# Side-chain replacements in a nanobody against a RelE/ParE family toxin

The target is a type II toxin-antitoxin system RelE/ParE family toxin from Verrucomicrobiota.

Target sequence: MSRTLLYHSAIQREIRGILNYYEDISEQLADDFWDELTSAFDYARRFPFLHHFDPSGRRRCNLKRFPYHFLFLVTDLEIKVTVVRHNSRNPDYGALRR

Starting nanobody, numbered sequentially along the chain: QVQLQESGGGLVQAGDSLRLSCAASGRTIYLKTMGWFRQAPGKEREFVAASGSGTIYADSVKGRFTISRNNAKNTVYLQMNSLKPEDTAVYYCVAGILTTDDRARSEDAYDYWGQGTQVTVSS

Predicted starting complex, target first:
Amino acid sequence: MSRTLLYHSAIQREIRGILNYYEDISEQLADDFWDELTSAFDYARRFPFLHHFDPSGRRRCNLKRFPYHFLFLVTDLEIKVTVVRHNSRNPDYGALRR
Amino acid sequence: QVQLQESGGGLVQAGDSLRLSCAASGRTIYLKTMGWFRQAPGKEREFVAASGSGTIYADSVKGRFTISRNNAKNTVYLQMNSLKPEDTAVYYCVAGILTTDDRARSEDAYDYWGQGTQVTVSS
């Protein structure tokens, strides 16, 4: 049985901000970011234990083309994405979200 | 960068039906969930229905209201049957980029809001 993918309530705001940023540069960049991010979410859901730990102790997925990563928690039934942030963001930002 | 426009509101009598429409324009590729909230005079805004991975309804409208969606037109519909005076409200279309079913009832789960359309049900 595959795990359910869940999101902390802050994730929508974080993603909306990033999409707006890329849309101002080009619509194609925003679409490319969205495609990579959502594919990465699904990959983390399917193979959570192939992801290394961030210093915060959460599992981490780095995007390849874009300078962003997300952190997530894993249970028997769920994967919960708790923060999407720029690679240069303060590493404490969103790190303790449940 | 997404705009939502509601239509189909009006004045009807108790027992009548209405169909609301909401058309999304702009960068709609990101919209995973669309839905409806309503606000009656003097009350807080409340969830009505959402269409995302599945369909979700407020208990007060189950069996009377049906949400549907035409993705080719980026449009969501709310078929409202057996209307009651208690359904009188401004109905707001909402859309979210990652709104999961467990968050669909929360206002903060939605990124975009329409201006609203008035539905008035007289007794």

All structures and binding outcomes here are computed predictions, and none comes from an experiment.

1. Problem: In the binder's CDR3, D111 forms a hydrogen bond with target Q12 and a salt bridge with target R16. What follows from D to Y at position 111?

Solution: Predicted binding is essentially unchanged, and the starting design remains the current lead. Tyrosine cannot form the salt bridge, but the variant has no reliable modelled pose to show whether anything compensates.

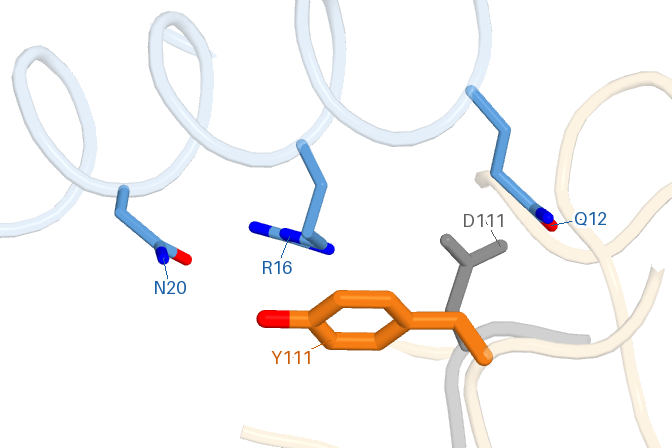
D to Y at position 111 near target Q12, R16 and N20, with the old side chain gray, the new one orange and target residues blue. In every panel, a dashed line is a polar contact in that particular model; only those that persist from model to model count as bonds in the text.

2. Problem: Binder R27, in CDR1, lies against target E23 and E27 and forms salt bridges with E27 and D31. How does R to P at position 27 fare?

Solution: Predicted affinity is lower, so the replacement is dropped. The variant cannot be placed with confidence. Proline removes a positive charge facing an acidic patch and restricts the backbone, and either could contribute.

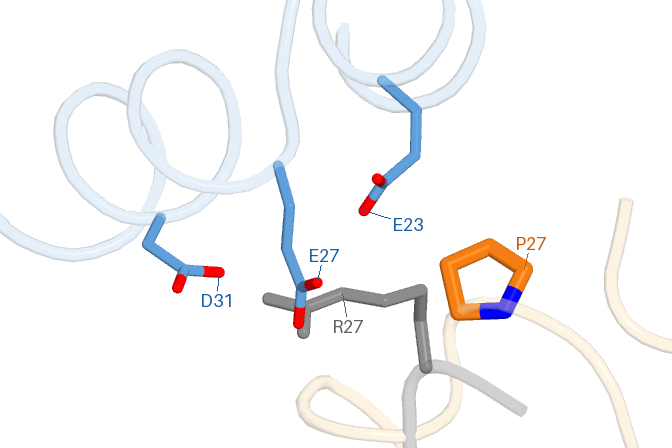
R to P at position 27, with target E23, E27 and D31.

3. Problem: Binder I29, also in CDR1, only grazes target D31. What does I to Y at position 29 do?

Solution: Predicted binding is improved, and this variant becomes the current lead. Y29 rests against target D31, W34 and D35 and hydrogen-bonds to D35. The ring probably fills surface that isoleucine leaves uncovered while delivering a hydroxyl to the acid. Binder R27 gains a hydrogen bond to the target E27 backbone and binder Y30 gains one to target E23, although binder R103 loses its bond to target Q12.

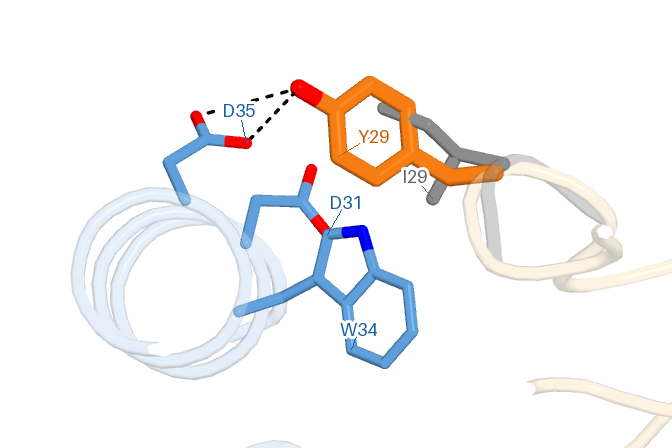
I to Y at position 29, with target D31, W34 and D35.

4. Problem: Binder R27, Y29 and Y30 engage the target's acidic patch, both tyrosines touch target W34, and D111 binds target Q12 and R16. What happens with R to G at position 27, Y to F at 29, Y to H at 30 and D to T at 111?

Solution: Predicted affinity is much lower, and the current lead stays. No dependable pose emerges. Losing salt bridges and tyrosine hydroxyls together is a plausible cause, though no single replacement can be blamed.

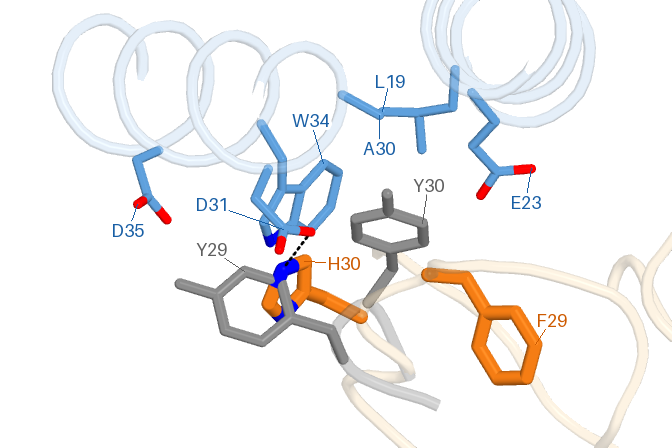
Y to H at position 30 and Y to F at 29, with target L19, E23, A30, D31, W34 and D35.

5. Problem: Binder Y29 hydrogen-bonds to target D35, and Y30 to target E23 and D31. In CDR3, I97 touches target Q12, I15 and R16, and T100 touches target Y7. What comes of Y to M at position 29, Y to F at 30, I to L at 97 and T to D at 100?

Solution: Predicted binding is reduced, and none is kept. On the target, M29 retains only D31 and L97 only R16, while D100 still meets Y7. F30 covers L19, A30, D31 and W34 without hydrogen bonding. The missing hydroxyls and thinner packing may share responsibility.

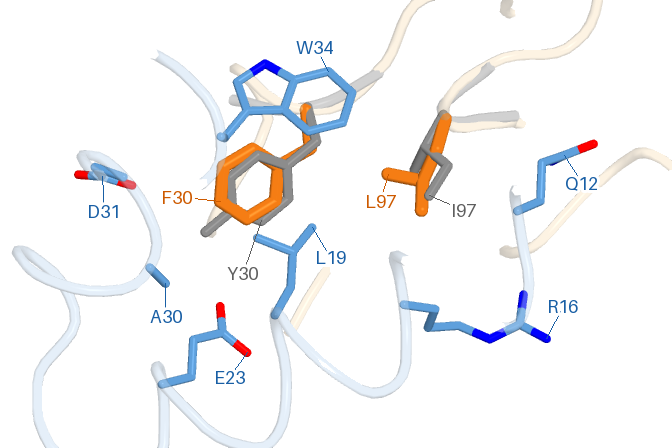
Y to F at position 30 and I to L at 97, with target Q12, R16, L19, E23, A30, D31 and W34.

6. Problem: Binder Y29 spans target D31, W34 and D35. What is the effect of Y to L at position 29 alone?

Solution: Predicted affinity is far lower, so tyrosine stays. The variant's pose is uncertain. Together with the isoleucine result, this suggests that the site wants a ring, a hydroxyl or both, beyond simple hydrophobicity.

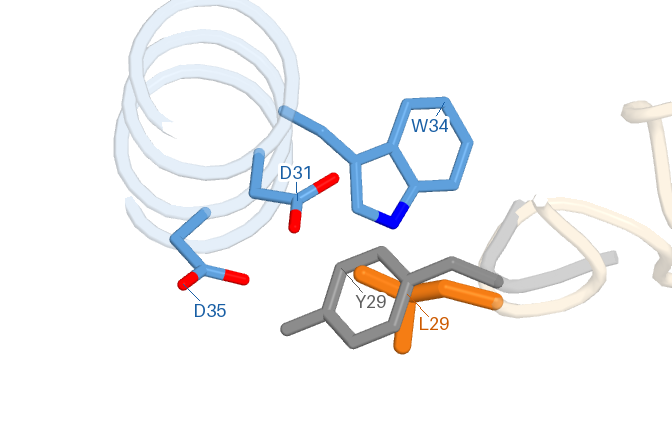
Y to L at position 29, with target D31, W34 and D35.

7. Problem: Binder K32, in CDR1, has no persistent contact with the target. How does K to Q at position 32 compare?

Solution: Predicted binding is about unchanged, and the current lead keeps lysine. Q32 makes no lasting contact either, which probably explains why removing the charge matters little. Binder L98 loses touch with target I11 at no evident cost.

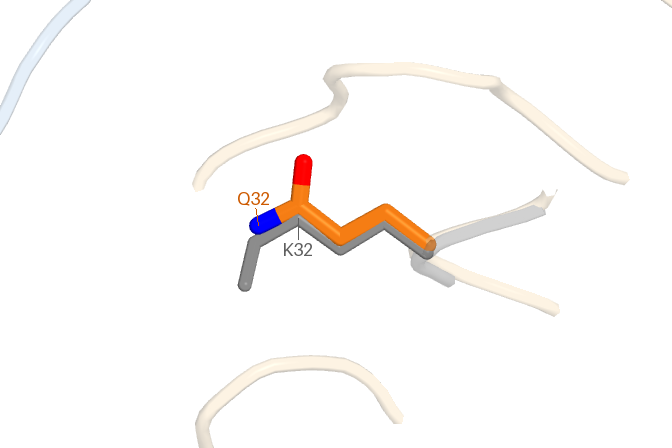
K to Q at position 32, with no target residue near enough to draw.

8. Problem: Binder I97 lies against target Q12, I15 and R16, and T100 against target Y7. Binder D108 brushes target Q12, and A109 shares a backbone hydrogen bond with it. What results from I to W at position 97, T to Y at 100, D to K at 108 and A to G at 109?

Solution: Predicted binding is greatly reduced, and the set is discarded. With no trustworthy pose, crowding by the rings, charge reversal and a looser loop all remain possible causes.

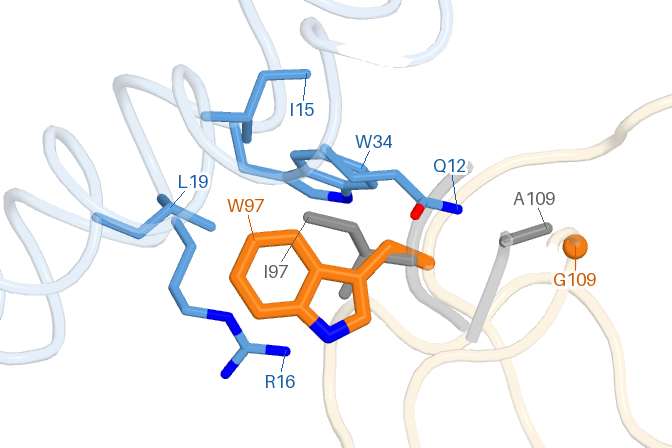
I to W at position 97 and A to G at 109, with target Q12, I15, R16, L19 and W34.

9. Problem: Binder I97 sits against the target helix at Q12, I15 and R16. What does I to V at position 97 do?

Solution: Predicted affinity is lower, and isoleucine is retained. V97 touches target W34 in place of those residues. Valine is one carbon smaller and probably fills this space less well.

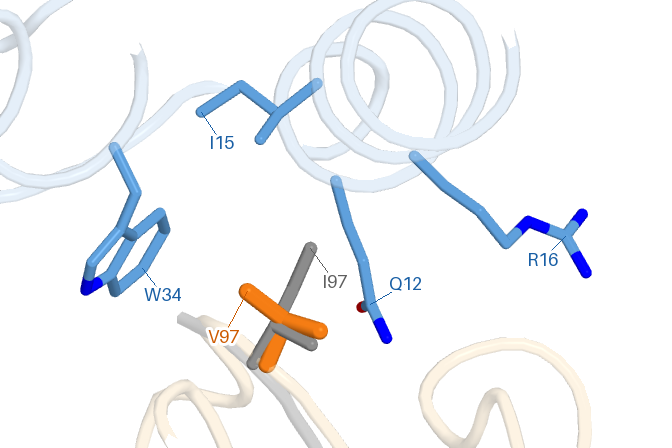
I to V at position 97, with target Q12, I15, R16 and W34.

10. Problem: Binder L98 nestles against target Y7, I11 and I15, and D111 binds target Q12 and R16. Binder Y110 and Y112 skim target Q12 and R16, respectively. What follows from L to K at position 98, Y to R at 110, D to E at 111 and Y to F at 112?

Solution: The variant has much lower predicted affinity and is set aside. Its placement is unresolved. Putting lysine into a hydrophobic patch could be costly, but that replacement is not tested alone.

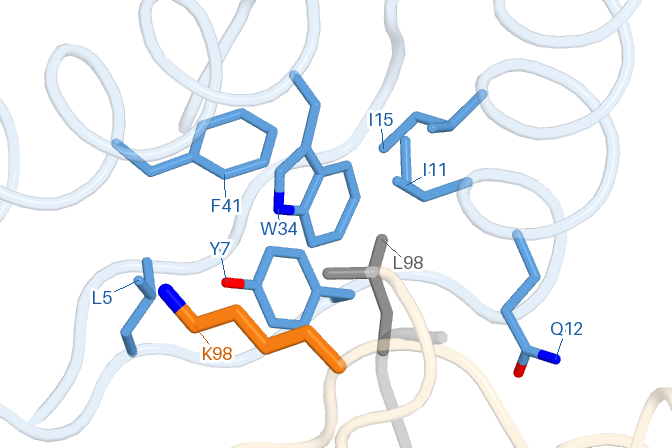
L to K at position 98, laid onto the earlier design's pose, with target L5, Y7, I11, Q12, I15, W34 and F41.

11. Problem: Binder I97 contacts target Q12, I15 and R16. How does I to T at position 97 fare?

Solution: Predicted binding is reduced, leaving the current lead in place. T97 makes only glancing contact with target Q12, R16 and W34, though binder Y112 gains a hydrogen bond to target R16. As with valine, a smaller side chain seems to give up useful packing.

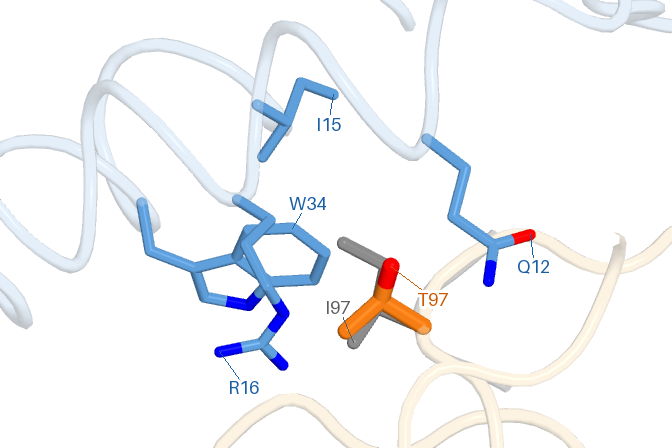
I to T at position 97, with target Q12, I15, R16 and W34.

12. Problem: Binder R27, Y29 and Y30 bond to the target's acidic patch, while D102 lightly touches target L6. What happens with R to L at position 27, Y to E at 29, Y to A at 30 and D to Y at 102?

Solution: Predicted affinity is far lower, and nothing carries forward. No convincing pose is found. CDR1 loses its arginine and both rings while bringing an acid toward target D31 and D35, a combination likely to be unfavorable.

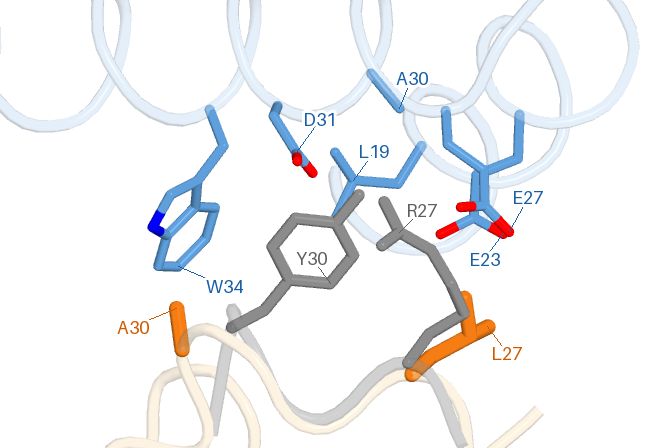
R to L at position 27 and Y to A at 30, laid onto the earlier design's pose, with target L19, E23, E27, A30, D31 and W34.

13. Problem: Binder Y30 rests on target L19 and W34 and hydrogen-bonds to target E23 and D31. What is the effect of Y to R at position 30?

Solution: Predicted binding is reduced, so Y30 stays. R30 still touches L19 and W34 and forms salt bridges with E23 and D31. However, binder R27 loses its salt bridge to target E23 and its bond to the target E27 backbone. The neighboring arginines may compete, so new salt bridges need not bring a net gain.

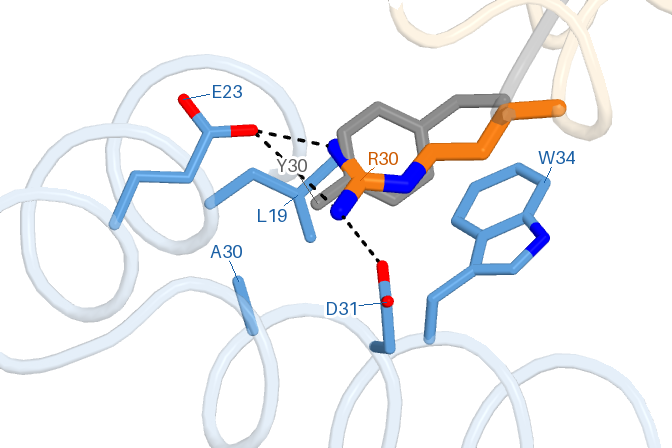
Y to R at position 30, with target L19, E23, A30, D31 and W34.

14. Problem: Binder Y112 makes only faint contact with target R16. What does Y to E at position 112 bring?

Solution: Predicted affinity is lower, and the replacement is not kept. Despite its opposite charge, E112 also just grazes R16. Binder D111 loses its hydrogen bond to target Q12, hinting at a disturbed loop, but the contacts give no firm explanation.

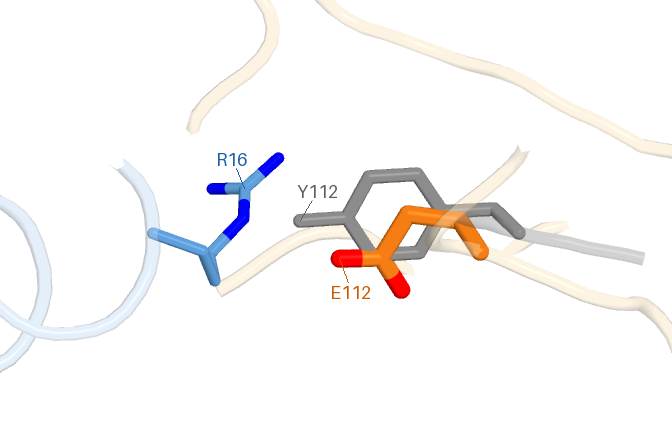
Y to E at position 112, with target R16.

15. Problem: Binder T99, in CDR3, has no consistent target contact. What follows from T to D at position 99?

Solution: Predicted binding is greatly improved, making this the current lead. D99 itself only brushes target Y7. Elsewhere, binder K32 meets target W34, binder D102 settles against target L6, and binder R103 regains its hydrogen bond to target Q12, while binder I97, L98 and T100 lose some packing. The loop may be settling differently, although the contacts do not explain so large a gain.

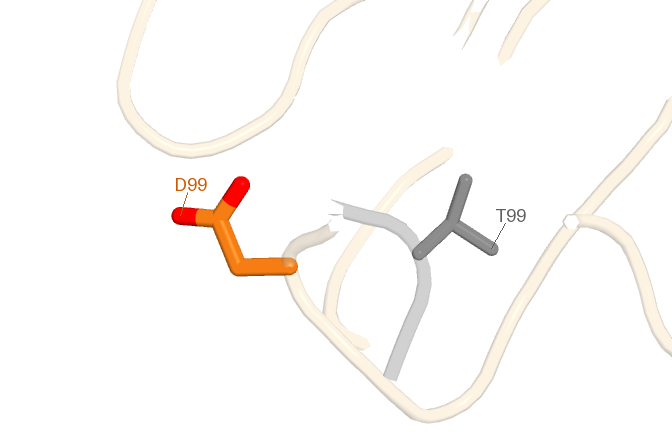
T to D at position 99, with no target residue close enough to show.

16. Problem: Binder R103 lies against target S9 and hydrogen-bonds to target Q12. How does R to V at position 103 compare?

Solution: Predicted affinity is much lower, so arginine stays. V103 has no stable target contact, and binder D108 loses its backbone hydrogen bond with Q12. Valine probably lacks both the reach and the hydrogen-bond donors to hold this end of the interface.

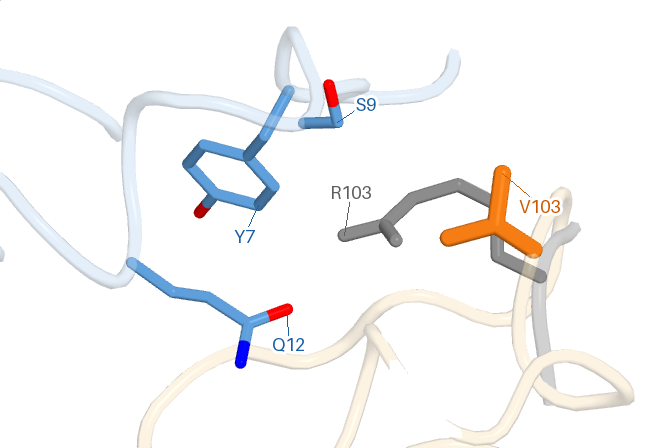
R to V at position 103, with target Y7, S9 and Q12.

17. Problem: Binder K32 touches target W34, and G54, in CDR2, has no steady partner. Binder D99 and T100 skim target Y7, with T100 also brushing target Q12. What comes of K to Q at position 32, G to R at 54, D to Y at 99 and T to R at 100?

Solution: Predicted binding is improved, and all four replacements enter the current lead. Q32 keeps the W34 contact, R54 finds no regular partner, and Y99 only grazes Y7. R100 lies along target Y7 and hydrogen-bonds to its backbone and to target Q12, as binder R103 releases S9 and Q12. Binder L98 regains target I15, and binder D101 reaches target T4. R100 is a plausible contributor, but no variant isolates it.

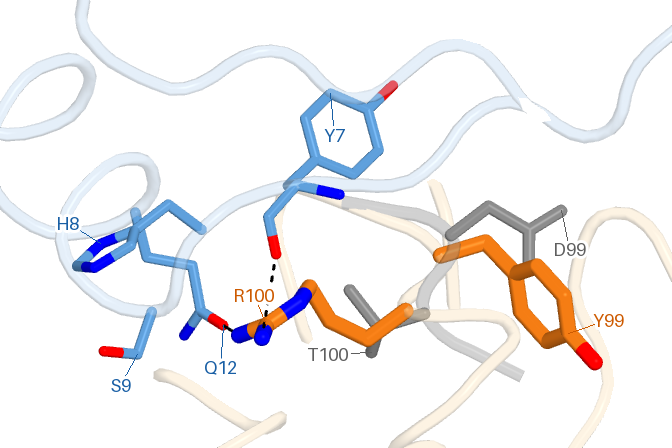
T to R at position 100 and D to Y at 99, with target Y7, H8, S9 and Q12.

This variant is the best overall, with a confidently modelled interface and much higher predicted affinity than the starting design. It differs from the start by Y29, Q32, R54, Y99 and R100.

Final sequence: QVQLQESGGGLVQAGDSLRLSCAASGRTYYLQTMGWFRQAPGKEREFVAASGSRTIYADSVKGRFTISRNNAKNTVYLQMNSLKPEDTAVYYCVAGILYRDDRARSEDAYDYWGQGTQVTVSS

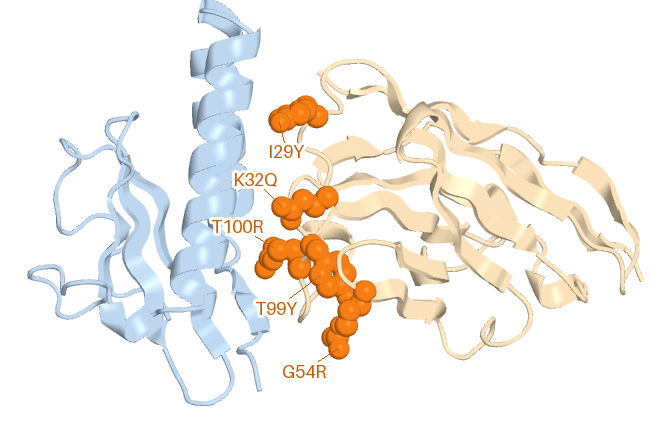
The whole final complex, with the target pale blue, the binder pale orange and side chains that differ from the start as orange spheres.

The predictions favor a CDR1 that matches the target's acidic E23, E27, D31 and D35 while covering its W34. That means arginine at binder position 27 and tyrosines at 29 and 30, which combine ring packing with hydrogen bonding.

In CDR3, they favor isoleucine at 97 against target Q12 and I15, and the best design keeps hydrophobic L98 beside target Y7, I11 and I15. An arginine reaching target Q12 appears valuable, supplied by binder position 103 in the preceding lead and by 100 in the best design. Binder D111 pairs with target R16, though tyrosine there is about neutral in the starting design. Position 99 matters despite little contact, with no clear chemical rule.

The predictions argue against proline at binder position 27, aliphatic side chains at 29, arginine at 30, smaller residues at 97, valine at 103 and glutamate at 112.